# Mutational analysis of a nanobody designed against a HicB family antitoxin

The starting design is a 124-residue nanobody (VHH) that lies across the strands and an adjoining helix of its target, a type II toxin-antitoxin system HicB family antitoxin from Lactobacillaceae. All structures and binding effects described here are computed, not measured.

Target sequence: MSESKFTSYPAVFSQVGHPITVVFPDIPELTVSGENYAEAIVNATTSLKRYLEKNRNSNPSSKPSALKNVRDSFPKNLVQLVAVELNN

Starting design: QVQLVESVGGLVQPGDSLRLSCAASGPNFSEYEFAWFRQVPGKEREFVSHIRRDGSTNYADSVEGRFTISRDSAKRTVYLQMNTLAPEDTAAYYCAAILRVKPDGETVAYISSWGQGTLVTVSS

Folding the sequences together gives this model.
Amino acid sequence: MSESKFTSYPAVFSQVGHPITVVFPDIPELTVSGENYAEAIVNATTSLKRYLEKNRNSNPSSKPSALKNVRDSFPKNLVQLVAVELNN
Amino acid sequence: QVQLVESVGGLVQPGDSLRLSCAASGPNFSEYEFAWFRQVPGKEREFVSHIRRDGSTNYADSVEGRFTISRDSAKRTVYLQMNTLAPEDTAAYYCAAILRVKPDGETVAYISSWGQGTLVTVSS
């Protein structure tokens, strides 16, 4: 039986007008950028997927921060969940 | 970019059924896949179900056999039929629109849009 599962983390996007930078407060080593919002989301999703696949068996106790808390901490940024499909 | 609006949820009793709908506005409905997620206050948003472009479906273990996702291209609407509801199904339910791309030759599914969420309460 093939299952498709999603896991999500909040991400903080830089302001529009330059390469858009995306950071994950819960995974500080992940920083990506895109020339526009759509490219930035794709790059963020790709990097998060690779990170989670690489670390599948290591530290499962890291929980994503609540979206509301991250938005409160970054009130001038776009903050949105980035979700990754993890297939088994 | 598609915009998503969920139907009004509700307060129901254990064992009841409820059908949620998610209206999608914008171009290219048929190019999207769709998913439902849910979130209990104070917890992470969790996957519920997924429907692909070809109509194939996938479910979280906790809802499989009770919930059914479907899509109607003519009405530009995604549905979640929830049967045999239990108190643990109480949550805010969100629909999501998914696109697949191959940025480096590897297929990646990403969520392009989230709905605003709708509350479903199953009394205990």

Numbering is sequential along each chain and follows no antibody scheme. Binder Phe37, Phe47, His50 and Ile98 gather around target Phe6, while framework Trp114 hydrogen-bonds to the backbone of target Leu81. CDR3 rests Val108 and Tyr110 on the target helix bearing Ile41, Val42, Thr45 and Thr46. Salt bridges join binder Arg52 and Arg100 to target Glu85, and binder Asp104 to target Arg50.

Each candidate is made from, and compared with, the parent sequence, meaning the best binder design so far.

## Asp104→Tyr, Tyr110→Gly and Ile111→Leu

With Asp104→Tyr, Tyr110→Gly and Ile111→Leu, the binder is predicted to grip the target far worse. No reliable pose emerges. In the parent, these residues meet target Arg50, the helix around Val42, and Ala83, respectively. Losing both a charge and an aromatic ring is plausibly costly, but the effects cannot be separated.

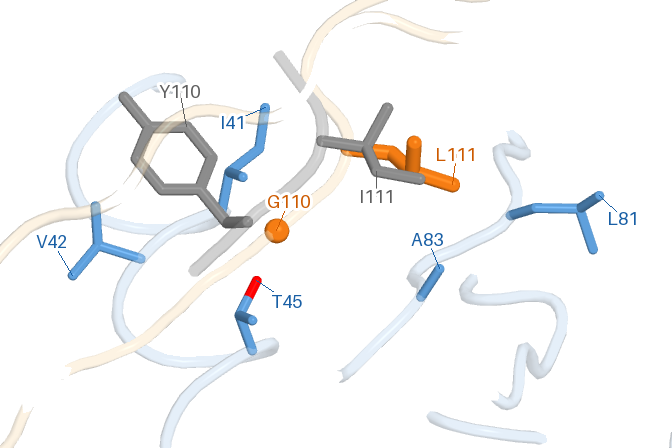
Tyr110→Gly and Ile111→Leu near target Ile41, Val42, Thr45, Leu81 and Ala83, with old side chains gray, new ones orange and target residues blue. Dashes in these pictures mark polar contacts in a single prediction; the text goes by what most predictions agree on, which may be fewer bonds.

## Glu31→Asp

The Glu31→Asp candidate shows essentially unchanged predicted binding. Neither acid at this CDR1 position holds a contact with the target. Elsewhere, the hydrogen bond from binder Trp114 to target Leu81 disappears without evident cost. The mutation is not retained.

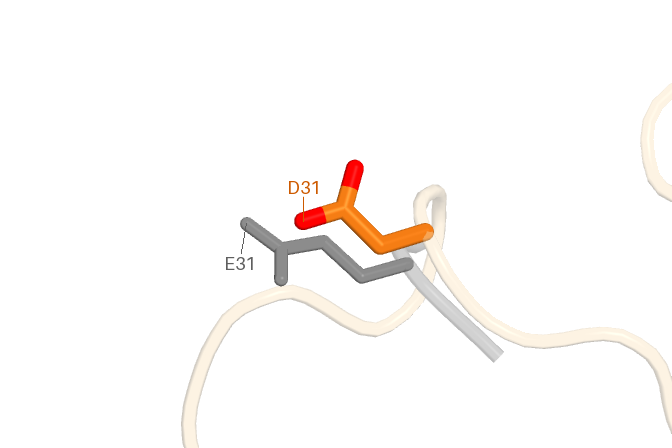
Glu31→Asp, with no target residue close enough to draw.

## Lys102→Arg and Thr107→Ser

Modelling places Lys102→Arg with Thr107→Ser above the parent sequence, and both are carried forward. Before and after, position 102 has no stable partner and position 107 only grazes target Lys49. Binder Phe37 gains packing against target Ala83, while binder Val101 loosens from target Val42. These indirect shifts do not clearly explain the gain.

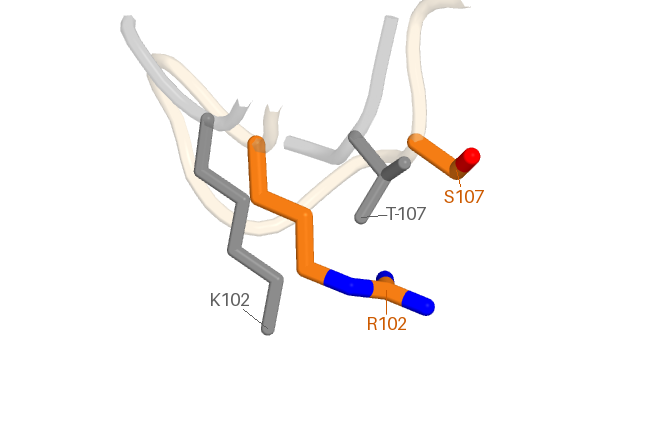
Lys102→Arg and Thr107→Ser, with no target residue within drawing distance.

## Ile98→Pro and Arg100→His

After Ile98→Pro and Arg100→His, predicted binding is far worse than that of the parent sequence. The candidate cannot be placed with confidence. Proline may distort the backbone where Ile98 meets target Phe6, and the shorter, mostly neutral histidine is unlikely to preserve the salt bridge to target Glu85. Either could be responsible.

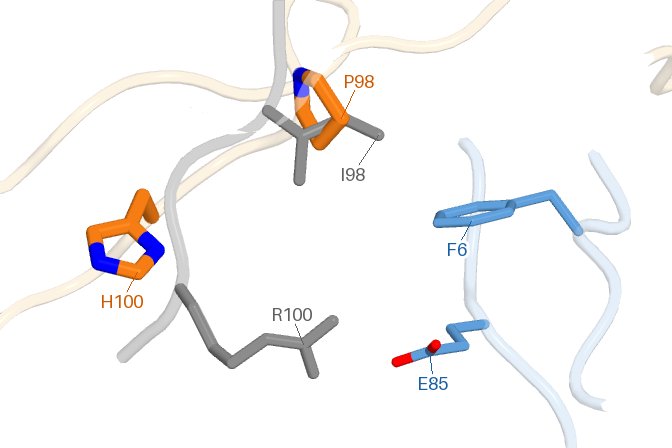
Ile98→Pro and Arg100→His laid onto the parent's pose, beside target Phe6 and Glu85.

## Asn58→Gln and Asp104→Ala

With Asn58→Gln and Asp104→Ala, the modelled grip weakens. Binder Asn58 hydrogen-bonds to target Ser4, which the longer glutamine merely brushes, and alanine cannot pair with target Arg50. Binder Arg52 also loses its hydrogen bond to Ser4. A new backbone hydrogen bond from binder Ser107 to target Lys49 apparently fails to compensate.

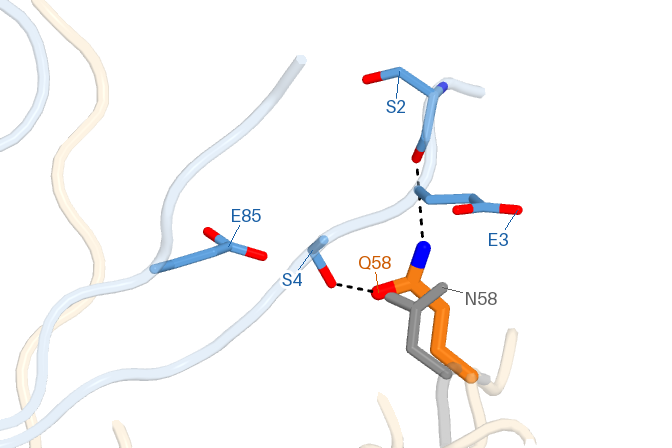
Asn58→Gln near target Ser2, Glu3, Ser4 and Glu85.

## Tyr59→Glu

The Tyr59→Glu candidate shows about the same computed binding as its parent. The CDR2 tyrosine only skims target Glu3 and Lys5, and glutamate makes no lasting contact, suggesting that the ring contributes little. The parent sequence stands.

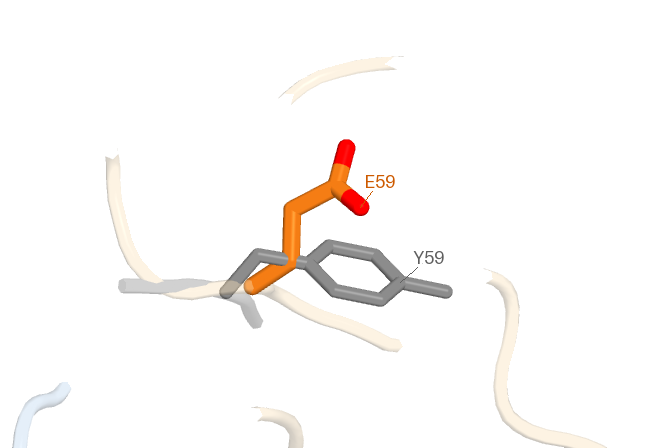
Tyr59→Glu, with no target residue near enough to show.

## His50→Asn

Prediction puts His50→Asn below the parent sequence. The CDR2 histidine lies against target Phe6, whereas asparagine scarcely reaches it. Binder Phe37, Arg45 and Asn58 also lose interactions with target Ala83, Ser8 and Ser4, respectively, so the ring may help seat this whole face.

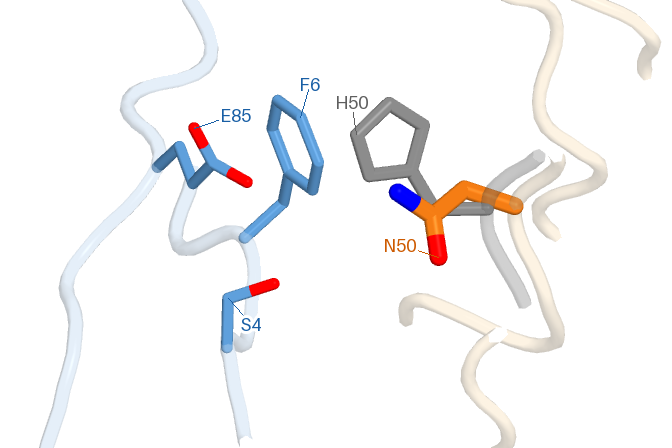
His50→Asn beside target Ser4, Phe6 and Glu85.

## Ser107→Phe and Tyr110→Trp

Binding after Ser107→Phe and Tyr110→Trp is expected to be far worse than the parent's. No dependable pose is found. Tryptophan may be too large for the place Tyr110 occupies against target Ile41, Val42 and Thr45, although the bulky phenylalanine replacing a serine near target Lys49 could also be the cause.

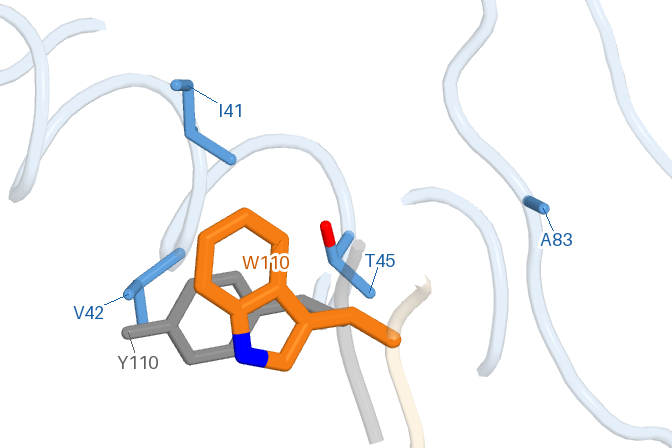
Tyr110→Trp with target Ile41, Val42, Thr45 and Ala83.

## Ala109→Leu

With Ala109→Leu alone, the predicted grip is far weaker. The alanine methyl sits against target Phe6, and the leucine candidate has no well-defined placement. The likely explanation is that the space beside this ring cannot take a larger side chain, even a hydrophobic one.

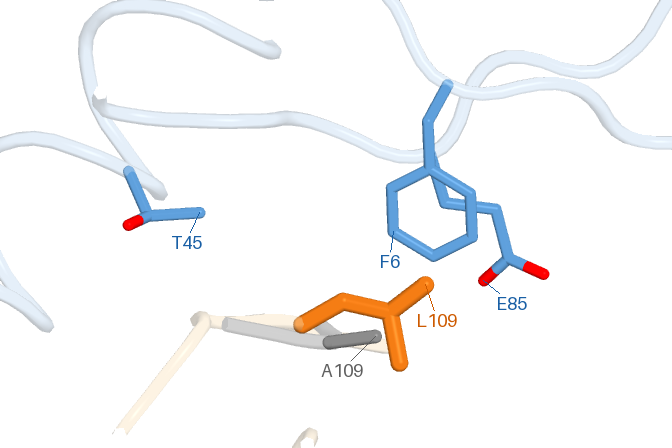
Ala109→Leu laid onto the parent's pose, near target Phe6, Thr45 and Glu85.

## Ser107→Tyr and Ile111→Leu

The candidate carrying Ser107→Tyr and Ile111→Leu shows greatly reduced predicted binding. Its pose is uncertain. Tyrosine adds bulk where serine grazes target Lys49, and leucine moves the branch point of the side chain resting on target Ala83. Both kinds of change appear in earlier large losses, but neither is tested alone.

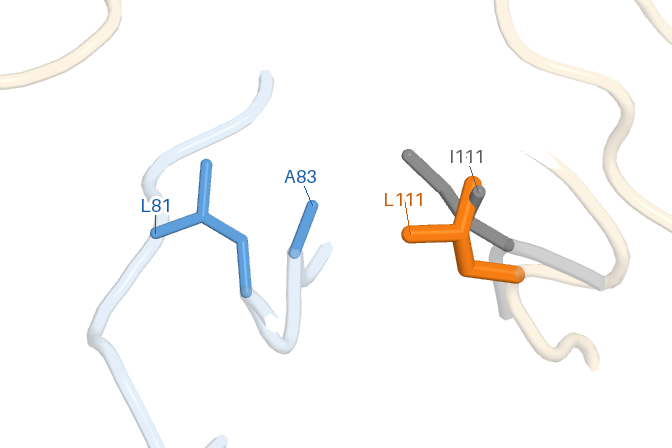
Ile111→Leu superimposed on the parent's pose, beside target Leu81 and Ala83.

## Ile111→Thr

Modelling places Ile111→Thr about level with the parent sequence. Threonine keeps the packing against target Ala83, hydrogen-bonds to its backbone and reaches target Phe6, although the binder sits differently. A small polar side chain thus seems tolerated, but the added contacts bring no clear advantage and the mutation is not kept.

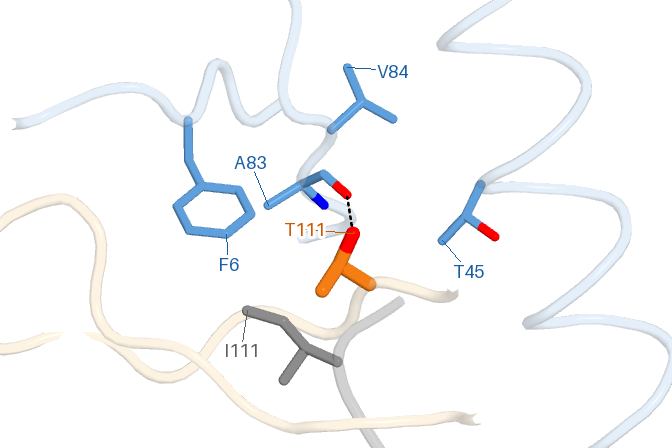
Ile111→Thr among target Phe6, Thr45, Ala83 and Val84.

## Ile98→Arg, Asp104→Tyr and Ser107→Asn

After Ile98→Arg, Asp104→Tyr and Ser107→Asn, computed binding falls far below the parent's. With no trustworthy pose, only the old contacts offer clues. The mutations put a charge where isoleucine meets target Phe6, remove the acid paired with target Arg50, and alter a marginal contact with target Lys49. Their separate costs are unknown.

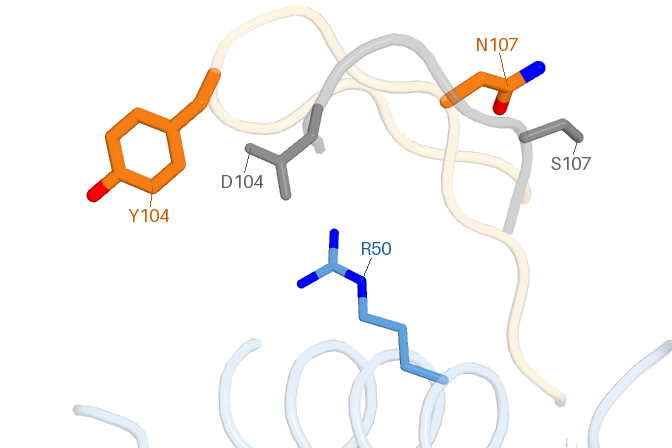
Asp104→Tyr and Ser107→Asn laid onto the parent's pose, with target Arg50.

## Val101→Met

With Val101→Met, the binder is expected to hold the target far less well. Methionine packs against target Val42, which valine hardly reaches, but binder Val108 loses its packing against target Thr45 and Thr46. The longer side chain may gain its own contact by levering another part of CDR3 off the helix.

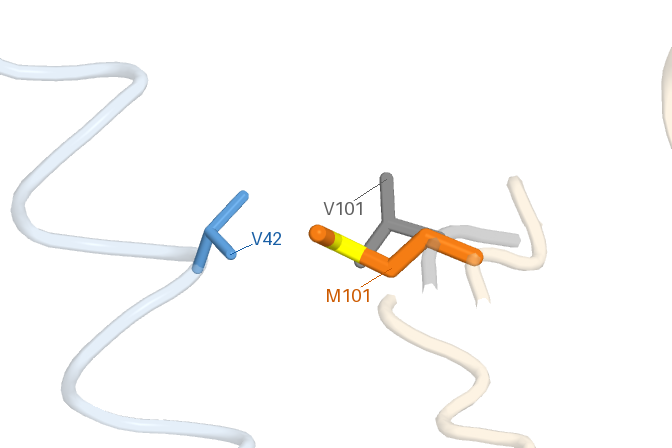
Val101→Met beside target Val42.

## Ala109→His

The Ala109→His candidate shows sharply reduced modelled binding. A ring replaces the methyl that touches target Phe6, and no convincing pose remains. Since polar histidine and nonpolar leucine fare alike, size is the probable constraint.

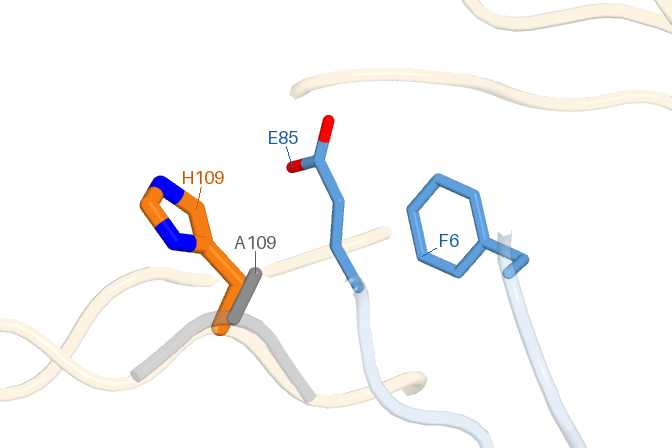
Ala109→His near target Phe6 and Glu85.

## Asn58→Asp, Tyr59→Phe and Ile98→Val

Prediction ranks Asn58→Asp, Tyr59→Phe and Ile98→Val together roughly level with the parent sequence, which is retained. Binder Asp58 gives up the hydrogen bond to target Ser4 and lies near the like-charged target Glu85, while binder Phe59 and Val98 make no persistent contact. Binder Ala109 gains packing against Glu85, but the contacts do not readily explain why so little changes overall.

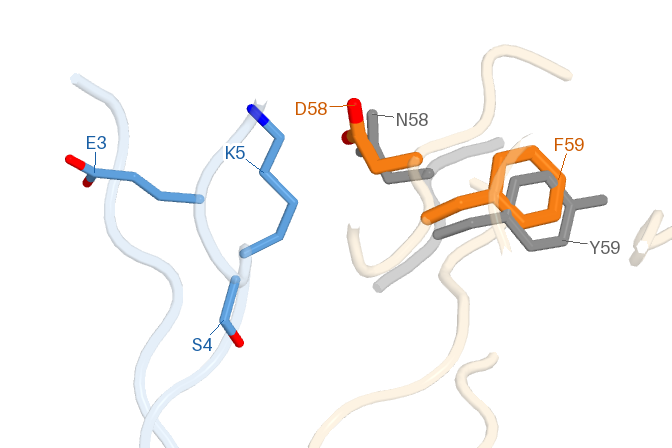
Asn58→Asp and Tyr59→Phe near target Glu3, Ser4 and Lys5.

## Ile98→Leu, Asp104→Glu and Ser107→Gly

After Ile98→Leu, Asp104→Glu and Ser107→Gly, predicted binding is far worse than the parent's. No pose can be assigned reliably. Leucine changes the shape presented to target Phe6, glutamate lengthens the acid paired with target Arg50, and glycine may loosen CDR3 near target Lys49. Which of these matters is unresolved.

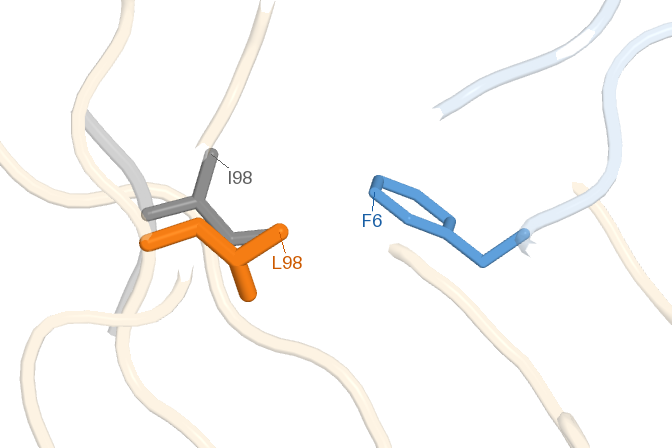
Ile98→Leu beside target Phe6.

## Asp54→Gly, Val108→Ile and Ile111→Val

With Asp54→Gly, Val108→Ile and Ile111→Val, the predicted grip improves, and this candidate becomes the parent sequence. Position 54 in CDR2 has no consistent partner in either form. Binder Ile108 keeps the packing against target Thr45 and Thr46, while the smaller Val111 only brushes target Ile41 and Ala83, and binder Trp114 now packs against Ala83. Fuller coverage of the helix or closer seating on the strand could contribute, but no single mutation can be credited.

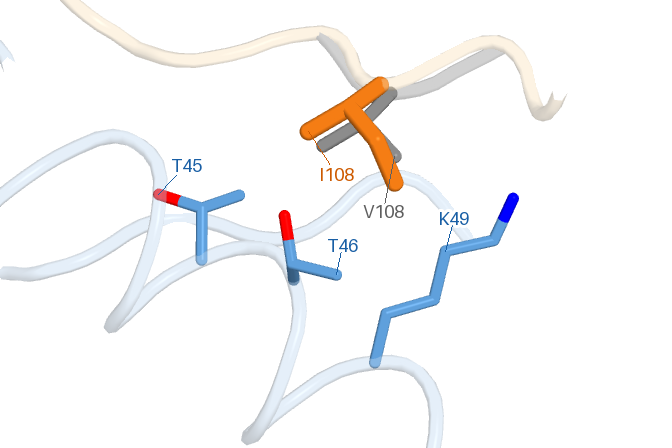
Val108→Ile near target Thr45, Thr46 and Lys49.

## Ile108→Thr

The Ile108→Thr candidate shows reduced computed binding. Isoleucine spans target Thr45 and Thr46, whereas the smaller, polar threonine rests on Thr45 alone. This part of the helix appears to favor a larger nonpolar surface, and isoleucine stays.

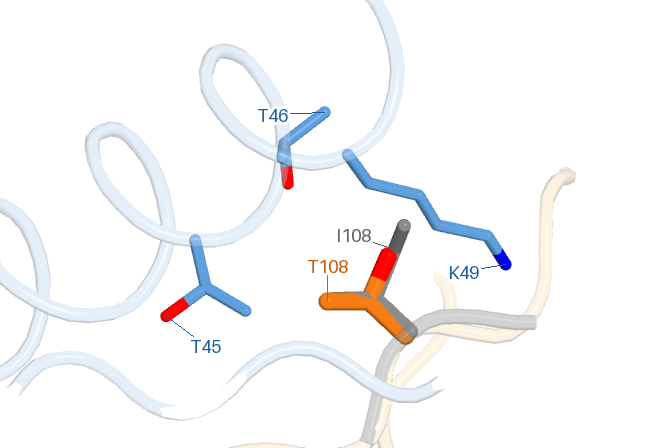
Ile108→Thr beside target Thr45, Thr46 and Lys49.

## Pro103→Val

Modelling places Pro103→Val above the parent sequence, and the mutation is kept. The CDR3 proline only grazes target Thr46, while valine lightly touches target Val42, Thr46 and Arg50. Such faint contacts hardly explain the gain, though lifting proline's backbone restraint may let the loop settle better along the helix.

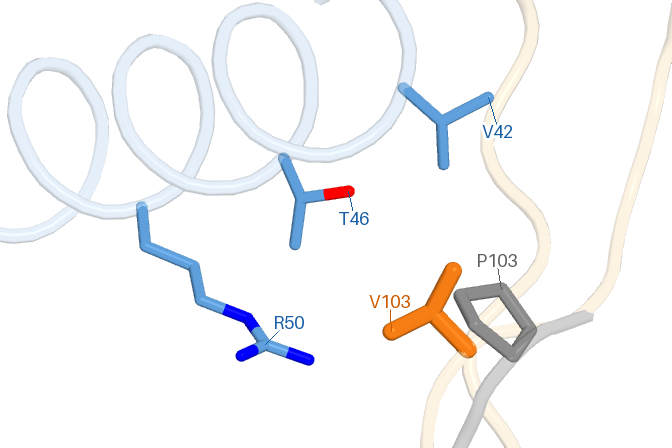
Pro103→Val near target Val42, Thr46 and Arg50.

## The resulting design and the target's preferences

The best design carries Asp54→Gly, Lys102→Arg, Pro103→Val, Thr107→Ser, Val108→Ile and Ile111→Val. It is predicted to bind far better than the starting design, and its interface is modelled with confidence.

Final design: QVQLVESVGGLVQPGDSLRLSCAASGPNFSEYEFAWFRQVPGKEREFVSHIRRGGSTNYADSVEGRFTISRDSAKRTVYLQMNTLAPEDTAAYYCAAILRVRVDGESIAYVSSWGQGTLVTVSS

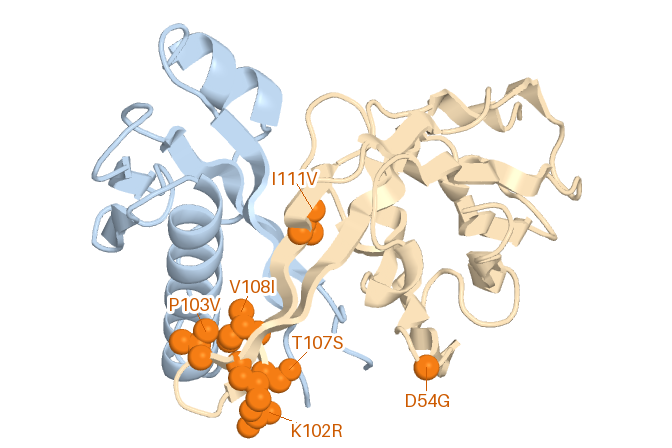
The final complex, with the target pale blue, the binder pale orange and side chains that differ from the start as orange spheres.

The predictions favor a close, largely nonpolar enclosure of target Phe6 by binder Phe37, Phe47, His50, Ile98 and Ala109. Histidine is preferred to asparagine at 50, and position 109 appears to need a very small side chain. At 98, valine is tolerated in one combination, whereas proline, arginine and leucine occur only in multiple mutants with large predicted losses. Along the neighbouring strand, binder Trp114 covers target Gln80, Leu81 and Ala83, and position 111 accepts the β-branched isoleucine, threonine and valine.

On the target helix, the models favor a hydrophobic residue such as isoleucine at binder position 108, retention of Tyr110, and valine over proline at 103. Charge pairs flank this packing: binder Arg52 and Arg100 meet target Glu85, and in the final design binder Glu106 meets target Lys49 and Arg50.

The main thing to avoid appears to be substantial added bulk in CDR3. The evidence is clearest for leucine or histidine at 109 and methionine at 101, each predicted to be very costly alone, and less direct for aromatic residues at 104 or 107 and tryptophan at 110.